Researcher: The target is a type II toxin-antitoxin system RelE/ParE family toxin from Synechococcus lacustris: MIDFAFHPEAQNEFKFSIDIYEEYEKSLGHKFAVEVFRTVERILMYPDAWPFINSSIRRCLLRRFPYGIIYAYNKQKEEIIVLAVMHLHRDPKYWVYRV

The starting antibody Fv, with its heavy chain (HC) and light chain (LC) each numbered sequentially, is: VH: DVQLQESGPSLVKPSQTLSLTCSVTGDSSLWDEWSWIRKFPGNRLEYMGYVFGPDHTDYNPSLKSRISITRDTSKNQYYLDLNSVTTEDTATYYCANDDYGYWGQGTLVTVSA VL: DIVLTQSPATLSVTPGNSVSLSCRASQSVSKELHWYQQKSHESPRLLIKYASTLQSGIPSRFSGSGSGTDFTLSINSVETEDFGMYFCQQDFMFPSTFGGGTKLEIK

A model of the two together, with the target as the first chain:
Amino acid sequence: MIDFAFHPEAQNEFKFSIDIYEEYEKSLGHKFAVEVFRTVERILMYPDAWPFINSSIRRCLLRRFPYGIIYAYNKQKEEIIVLAVMHLHRDPKYWVYRV
Amino acid sequence: DVQLQESGPSLVKPSQTLSLTCSVTGDSSLWDEWSWIRKFPGNRLEYMGYVFGPDHTDYNPSLKSRISITRDTSKNQYYLDLNSVTTEDTATYYCANDDYGYWGQGTLVTVSA
Amino acid sequence: DIVLTQSPATLSVTPGNSVSLSCRASQSVSKELHWYQQKSHESPRLLIKYASTLQSGIPSRFSGSGSGTDFTLSINSVETEDFGMYFCQQDFMFPSTFGGGTKLEIK
């Protein structure tokens, strides 16, 4: 069983993005949150299936929303940490320090 | 409730672009997913791609750069363009909404010289 | 792509009897498996979402079960209006994919 956690700043990004989508339309923030959790489920089921974006960090794209889940997988410890819930138009440098 | 209707040519020549329109009536949202799905002779269904929100699209890799799905919000219409068609693209084409609860009636497109 | 294999390809049944249709995925799709009915000259009609959630307006004689790779659509006491094609669809991994269908026909 793989242990899973959000980096605190990734959790804050997630909450902030929910609020942004809720401003566009009522319940859209909920639809976004559901899609994030579905993407996390895909990561947990297939932690090695998603492309690397650097030597050790992977990205799994959300369906529908222009976001990706940035995560690190430690196979030996069976641990996953979500480093960012990142809008695809952002420069990825901002989460590099969360490793 | 939402109603969908496909329209466009029933016959297209090889190498041309197949262009279809999905017209939507009833309650719909900018933030619904609008998909194109086709059914080949022999009952094989293929998911082609979708548009969601203002301009987010995703396409089946099997169609690569041949496919484009666009929208016109003022007309509540969604468009499928499939470039460089061959006889293998002969199928019934459907548009469908967010959770696949509403499908259009389908339009048969034959690709033939 | 995730391959969905439906069996049997054709199922002949006398009205009043019960049937089960199978859909098997080449890899786990969790519960993201949906069932459709399509009659001649009609568009697909969604019956079941997420393996087991019966859609509004669908008769209670339809039910779905399964998770992971093995899924079943059951029809209790088949009625004459139930004859037609049945398709499964996974929406867990992009692109979404469909099974080859099971034809339900009168015996």
């Amino acid at each position: 069983m793989i242990d899973f956690a959000f980096h605190p700043e990734a959790q804050n990004e997630f909450k902030f993005s929910i609020d942004i989508y809720e401003e566009y339309e009522k319940s859209l923030g909920h639809k976004f949150a559901v899609e994030v959790f579905r993407t996390v489920e895909r990561i947990l089921m297939y932690p090695d299936a998603w492309p690397f974006i650097n030597s050790s960090i992977r990205r799994c794209l959300l369906r529908r929303f222009p976001y990706g889940i940035i995560y690190a997988y430690n196979k030996q410890k069976e641990e996953i940490i979500v480093l960012a819930v990142m809008h695809l138009h952002r420069d990825p440098k901002y989460w590099v320090y969360r490793v | 409730d939402v109603q969908l209707q496909e329209s466009g040519p029933s016959l297209v020549k090889p190498s041309q672009t197949l262009s279809l329109t999905c017209s939507v009536t009833g309650d719909s949202s900018l933030w619904d997913e609008w998909s194109w799905i086709r059914k080949f002779p022999g009952n094989r269904l293929e998911y082609m791609g979708y548009v969601f929100g203002p301009d987010h699209t995703d396409y089946n890799p099997s169609l690569k750069s041949r496919i484009s799905i666009t929208r016109d919000t003022s007309k509540n219409q969604y468009y499928l363009d499939l470039n460089s068609v061959t006889t293998e693209d002969t199928a019934t084409y459907y548009c469908a909404n967010d959770d696949y609860g509403y499908w259009g009636q389908g339009t048969l497109v034959t690709v033939s010289a | 792509d995730i391959v969905l294999t439906q069996s049997p390809a054709t199922l002949s049944v006398t009205p009043g009897n019960s049937v089960s249709l199978s859909c098997r995925a080449s890899q786990s799709v969790s519960k993201e498996l949906h069932w459709y009915q399509q009659k001649s000259h009609e568009s697909p009609r969604l019956l079941i979402k997420y393996a087991s959630t019966l859609q509004s307006g669908i008769p209670s004689r339809f039910s779905g079960s399964g998770s992971g790779t093995d899924f079943t659509l059951s029809i209790n006491s088949v009625e004459t209006e139930d004859f037609g094609m049945y398709f499964c669809q996974q929406d867990f991994m992009f692109p979404s994919t469909f099974g080859g269908g099971t034809k339900l026909e009168i015996k």

Modeller: All structures and binding outcomes here are computed predictions, not laboratory measurements.

Researcher: The first variant is HC p.Trp31Asn, in CDR-H1. The tryptophan lies against target Tyr21, Tyr24, Glu25 and Leu28, and its backbone hydrogen-bonds to target Lys31. What happens?

Modeller: Predicted binding is much weaker, and the antibody has no reliable placement. A small polar amide probably cannot cover this largely hydrophobic patch. The starting design remains the running best.

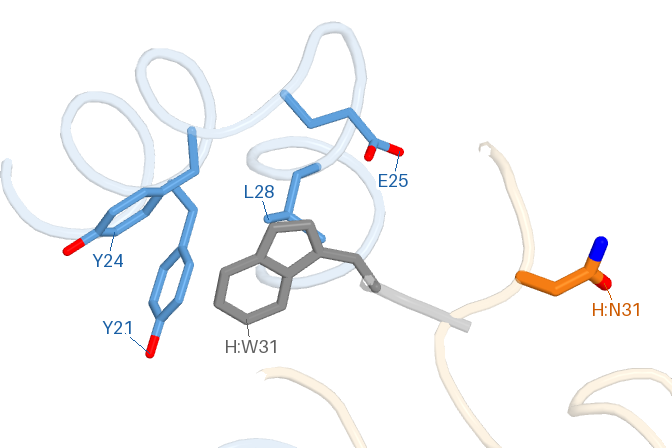
HC p.Trp31Asn overlaid on the earlier pose, with the old side chain gray, the new one orange, and target Tyr21, Tyr24, Glu25 and Leu28 blue. The close-ups each come from a single predicted structure, whose polar contacts are dashed; the text follows the consensus of the predictions, so the two can differ.

Researcher: What about HC p.Tyr100Lys/LC p.Glu32Asp? The CDR-H3 tyrosine hydrogen-bonds to target Arg63, and the CDR-L1 glutamate forms a salt bridge with target Arg38.

Modeller: Computed binding goes up, and both mutations carry forward. HC Lys100 has no lasting partner, while LC Asp32 keeps the bridge. Elsewhere, HC Asp32 pairs with target Lys31 and LC Met93 meets target Arg42, though some packing on target Tyr21 and Tyr46 is lost. The loops may settle more favorably, but neither mutation can be credited alone.

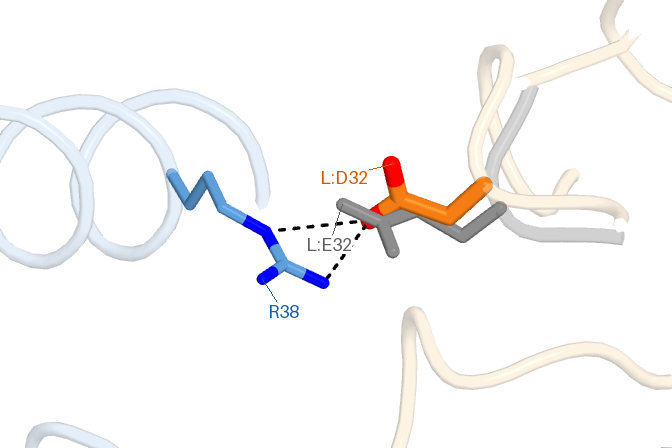
LC p.Glu32Asp beside target Arg38.

Researcher: Next is HC p.Phe52Gln/LC p.Phe92Lys. HC Phe52, in CDR-H2, rests on target Arg64 and Phe65. LC Phe92, in CDR-L3, covers Glu41, Arg42 and Met45 on a target helix, with a backbone hydrogen bond to that arginine.

Modeller: The pair is predicted to destabilize the complex greatly, leaving no trustworthy pose. Losing two rings probably costs packing, and the lysine may also be repelled by target Arg42.

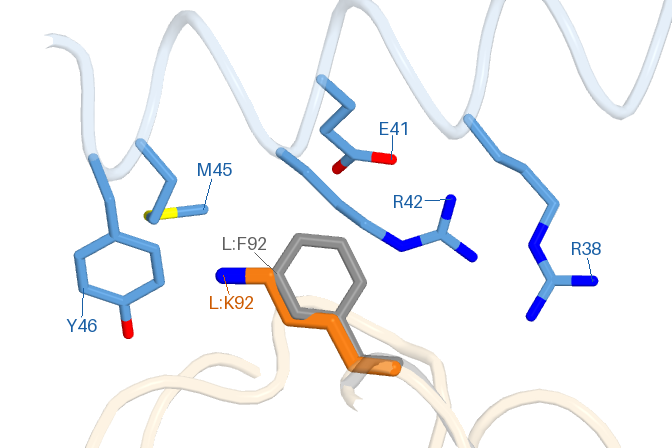
LC p.Phe92Lys superimposed on the earlier pose, with target Arg38, Glu41, Arg42, Met45 and Tyr46.

Researcher: And HC p.Phe52Gln/LC p.Phe92Leu, which replaces the same rings but offers the target helix a leucine?

Modeller: Predicted binding is again sharply reduced, and the placement is uncertain. Keeping LC position 92 hydrophobic is not enough in this pairing, although either mutation could be responsible.

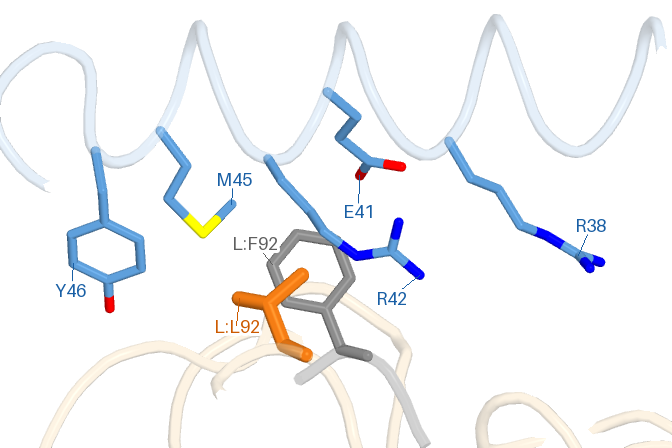
LC p.Phe92Leu with target Arg38, Glu41, Arg42, Met45 and Tyr46.

Researcher: LC p.Phe92Tyr alone adds a hydroxyl to the ring covering target Glu41, Arg42 and Met45. How does it fare?

Modeller: Computed binding drops steeply, and no dependable pose emerges. The site may lack room for the hydroxyl, or bury it without a hydrogen-bonding partner.

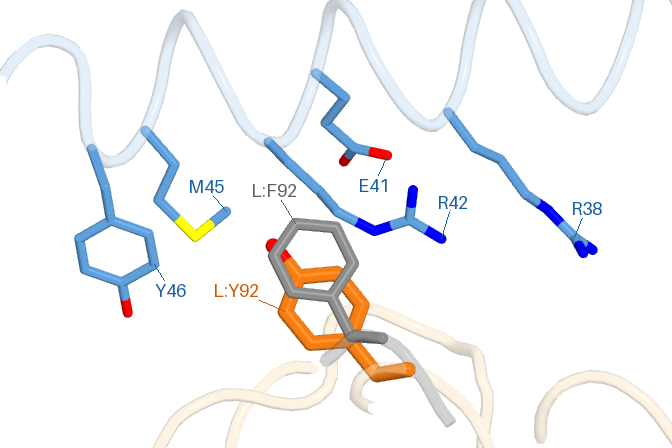
LC p.Phe92Tyr near target Arg38, Glu41, Arg42, Met45 and Tyr46.

Researcher: HC p.Ser29Ala/HC p.Tyr50Arg changes a CDR-H1 serine that hydrogen-bonds to target Glu25, and a CDR-H2 tyrosine that lies against target Arg63 and Arg64, bonding to the latter's backbone.

Modeller: The modelled interface deteriorates badly, and the new contacts cannot be assigned. Alanine lacks the hydroxyl, and arginine would bring positive charge toward two target arginines. Both plausibly contribute.

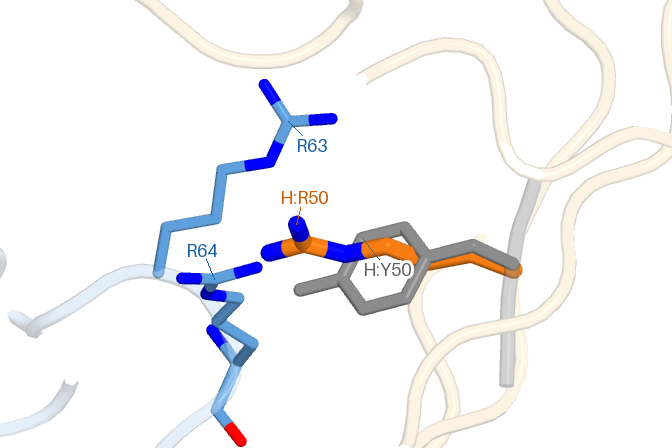
HC p.Tyr50Arg overlaid on the earlier pose, with target Arg63 and Arg64.

Researcher: What does HC p.His56Asn/LC p.Asp32Glu do? The CDR-H2 histidine leans on target Arg64, and the aspartate pairs with target Arg38.

Modeller: Predicted binding is essentially unchanged, so the running best stays. HC Asn56 only grazes target Arg64 and Pro66, while LC Glu32 keeps the salt bridge and adds packing against target Arg38. Either acid seems workable there, though opposing effects could be cancelling.

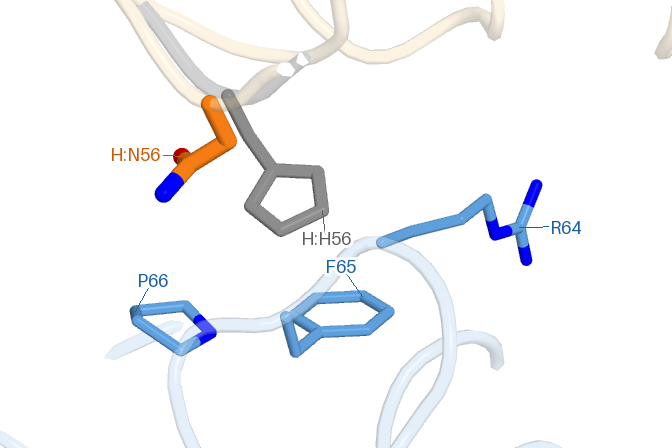
HC p.His56Asn with target Arg64, Phe65 and Pro66.

Researcher: HC p.Trp31Val replaces the tryptophan, which now touches target Tyr24, Glu25 and Leu28. What follows?

Modeller: Computed binding holds about level, and the mutation is not kept. Valine gives up target Tyr24 but sits against target Glu25, Leu28 and Lys31, retaining the backbone hydrogen bond. HC Phe52 also reaches target Leu28. Compared with asparagine, this suggests that hydrophobic character matters more here than size.

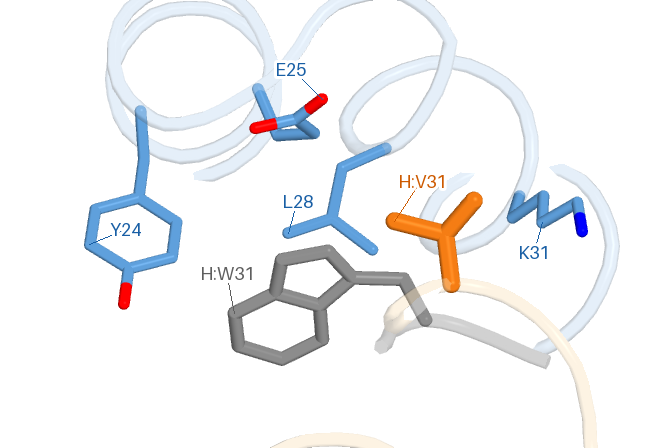
HC p.Trp31Val among target Tyr24, Glu25, Leu28 and Lys31.

Researcher: Then comes HC p.Trp31Met/HC p.His56Tyr, changing that same tryptophan and the histidine on target Arg64.

Modeller: Predicted binding is far weaker. Methionine retains contact with target Glu25 and Leu28 and the backbone bond to target Lys31, while tyrosine lies against target Arg64 and Phe65. These contacts do not explain the drop, since valine also lost target Tyr24 without evident cost.

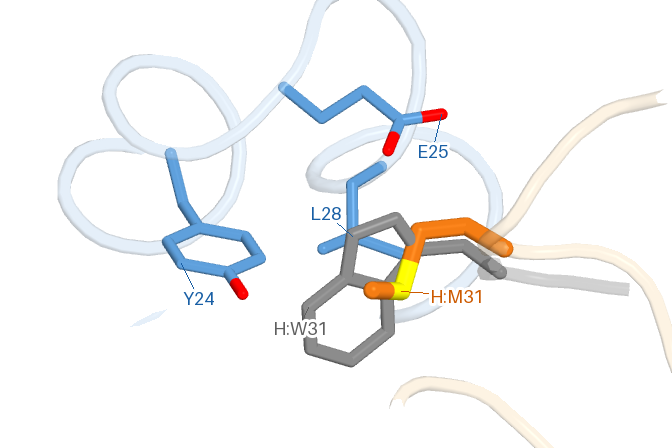
HC p.Trp31Met beside target Tyr24, Glu25 and Leu28.

Researcher: How about HC p.Leu30Thr/HC p.Asp98Thr? The CDR-H1 leucine has no consistent target contact, and the CDR-H3 aspartate only brushes target Arg63.

Modeller: The modelled interface improves, making this the running best. Neither threonine holds onto the target. HC His56 gains a hydrogen bond to the backbone of target Arg64, while HC Asp99 loses a salt bridge with target Lys31. The benefit may be indirect, through loop shape, and cannot be assigned to one mutation.

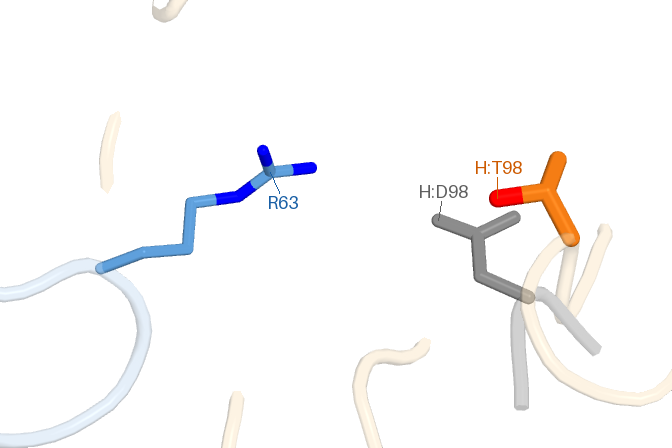
HC p.Asp98Thr near target Arg63.

Researcher: On this new background, what does LC p.Phe92Tyr do? The phenylalanine still covers target Glu41, Arg42 and Met45.

Modeller: Once more it is predicted to destabilize the complex severely, with no settled pose. Seeing this on two backgrounds strengthens the inference that the site cannot accommodate the hydroxyl.

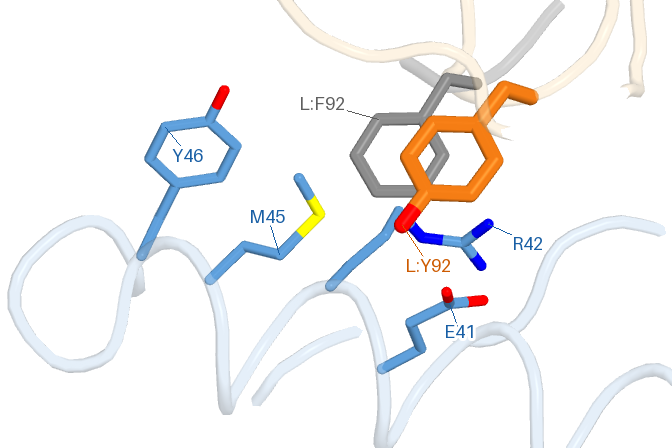
LC p.Phe92Tyr with target Glu41, Arg42, Met45 and Tyr46.

Researcher: HC p.Ser29Thr/HC p.Tyr50Asn revisits the serine bonded to target Glu25 and the tyrosine against target Arg63 and Arg64.

Modeller: Computed binding goes far down, and the antibody's position is unresolved. Threonine retains a hydroxyl, so I suspect the missing ring, whose broad face suits arginine side chains. The two mutations are not separated, however.

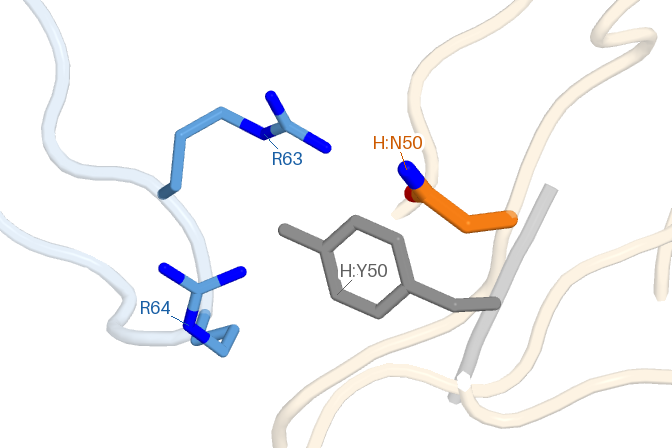
HC p.Tyr50Asn beside target Arg63 and Arg64.

Researcher: And HC p.Glu33Gly/HC p.Phe52Tyr? The CDR-H1 glutamate forms salt bridges with target Arg63 and Arg64, and the phenylalanine touches target Lys31, Arg64 and Phe65.

Modeller: Predicted binding is greatly reduced. Tyrosine still meets target Arg64 and Phe65, but glycine makes no stable contact. HC Tyr50 also loses target Arg63, and HC His56 loses its hydrogen bond. Removing the countercharge to both arginines is a likely cause, though the added hydroxyl may contribute.

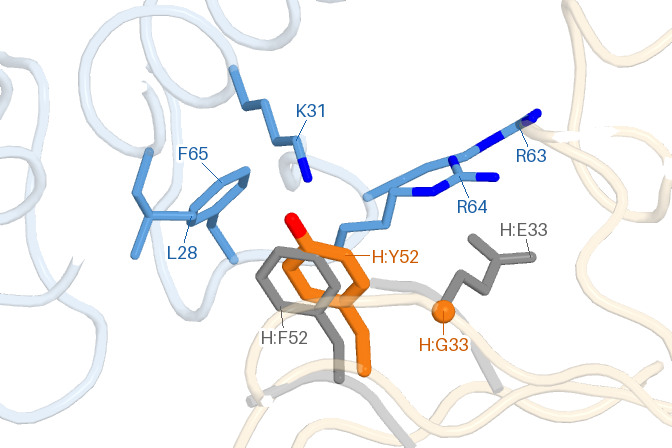
HC p.Glu33Gly/HC p.Phe52Tyr with target Leu28, Lys31, Arg63, Arg64 and Phe65.

Researcher: LC p.Phe94Pro replaces a CDR-L3 ring that rests on target Arg63. What is the result?

Modeller: Predicted binding is stronger, and the proline joins the running best. It nestles against target Trp50, while neighboring LC Met93 trades target Arg42 for target Tyr46. Proline often sits well against aromatic rings, and it may also stiffen the loop in a useful shape.

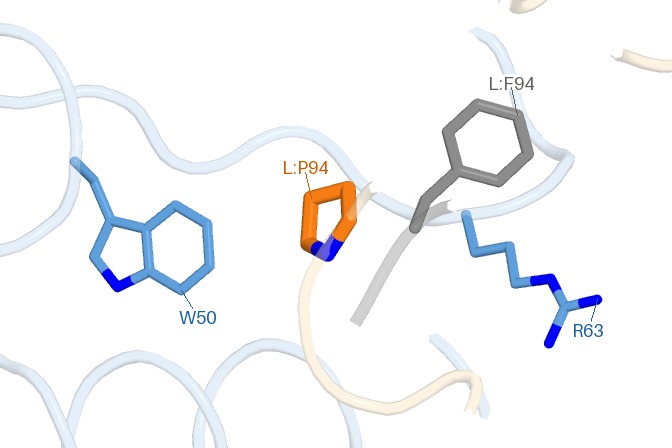
LC p.Phe94Pro with target Trp50 and Arg63.

Researcher: What about HC p.Pro54Glu, at a CDR-H2 position with no regular target contact?

Modeller: Computed binding stays about the same, so the proline remains. The glutamate finds no partner either, which probably explains the tolerance. Elsewhere, LC Lys49 comes close to the like-charged target Arg64.

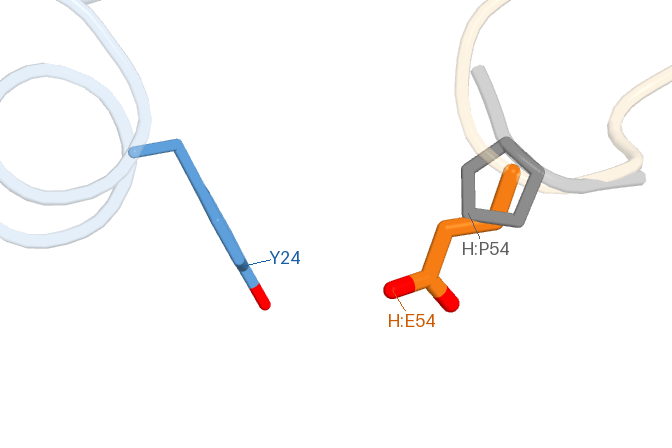
HC p.Pro54Glu with target Tyr24.

Researcher: HC p.Pro54Glu/LC p.Lys31Ser combines that mutation with the replacement of a CDR-L1 lysine lying near target Arg38.

Modeller: Predicted binding is effectively unchanged, and neither is adopted. Neither new residue engages the target steadily, although LC Asp32 gains a salt bridge with target Arg42. Any repulsion from the lysine was perhaps small, or screened by solvent.

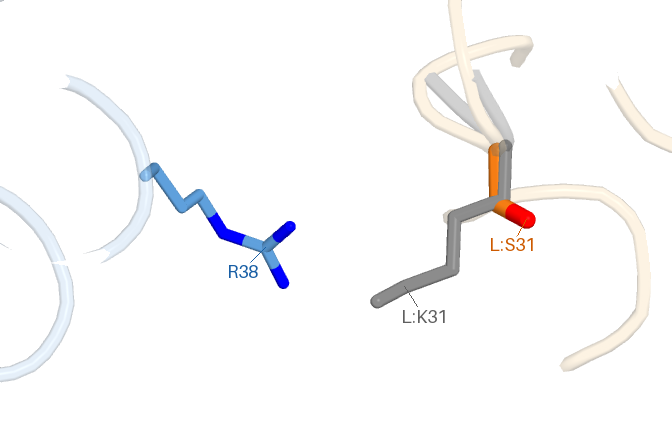
LC p.Lys31Ser near target Arg38.

Researcher: How does HC p.Phe52Gln/LC p.Ser28Phe fare? The phenylalanine lies on target Arg64 and Phe65, and the CDR-L1 serine's backbone hydrogen-bonds to target Tyr46.

Modeller: The modelled interface deteriorates markedly, and the pose shifts. LC Phe28 keeps the backbone bond and reaches target Met45, but HC Gln52 merely skims target Leu62, Arg63 and Arg64, and HC Tyr50 loses its hold on target Arg64. Every variant carrying this glutamine does poorly, suggesting that the ring anchors the loop, though it is never changed alone.

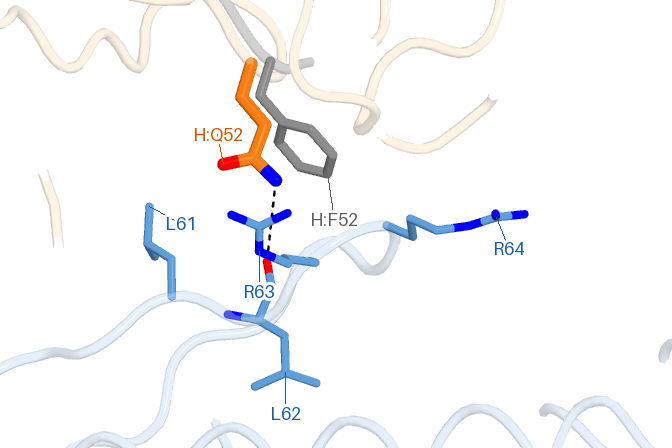
HC p.Phe52Gln, with the old binder overlaid on the new pose, beside target Leu61, Leu62, Arg63 and Arg64.

Researcher: Which design is best overall?

Modeller: The one carrying HC p.Leu30Thr/HC p.Asp98Thr/HC p.Tyr100Lys/LC p.Glu32Asp/LC p.Phe94Pro. Its predicted binding is far stronger than the starting design's, and its interface is modelled with confidence. Its sequence is: VH: DVQLQESGPSLVKPSQTLSLTCSVTGDSSTWDEWSWIRKFPGNRLEYMGYVFGPDHTDYNPSLKSRISITRDTSKNQYYLDLNSVTTEDTATYYCANTDKGYWGQGTLVTVSA VL: DIVLTQSPATLSVTPGNSVSLSCRASQSVSKDLHWYQQKSHESPRLLIKYASTLQSGIPSRFSGSGSGTDFTLSINSVETEDFGMYFCQQDFMPPSTFGGGTKLEIK

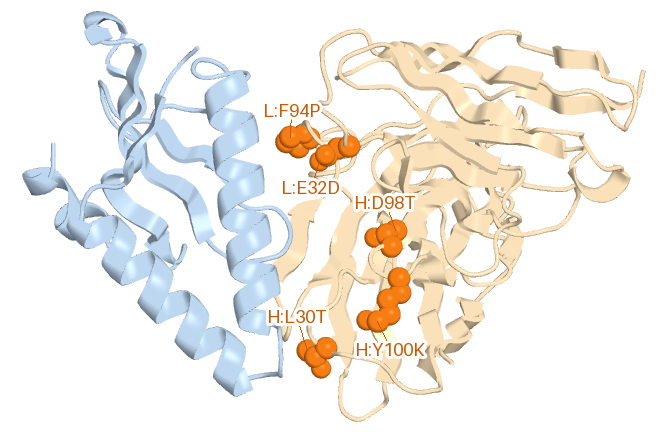
The whole final complex, with the target pale blue, the binder pale orange, and side chains that differ from the start as orange spheres.

Researcher: So what does this target want from a binder?

Modeller: Around target Arg63 and Arg64, the predictions favor acids backed by aromatic rings. HC Glu33 and HC Asp99 supply salt bridges, while HC Tyr50, HC Phe52 and HC His56 provide packing and hydrogen bonds along that loop. The support for these comes from contacts and paired mutations.

On the target helix bearing Glu41, Arg42 and Met45, they favor phenylalanine at LC position 92, with an acid at LC position 32 facing target Arg38. Nearby, LC Met93 and LC Pro94 offer nonpolar surface to target Trp50. HC position 31 appears to need a hydrophobic side chain against target Leu28, with tryptophan and valine about equal, while HC Ser29 supplies a hydrogen bond to target Glu25.

The clearest things to avoid are tyrosine at LC position 92 and asparagine at HC position 31. Less directly, the predictions disfavor removing the rings at HC positions 50 and 52 or the acid at HC position 33. They leave more freedom at HC position 54 and LC position 31, where the mutations tried make little difference.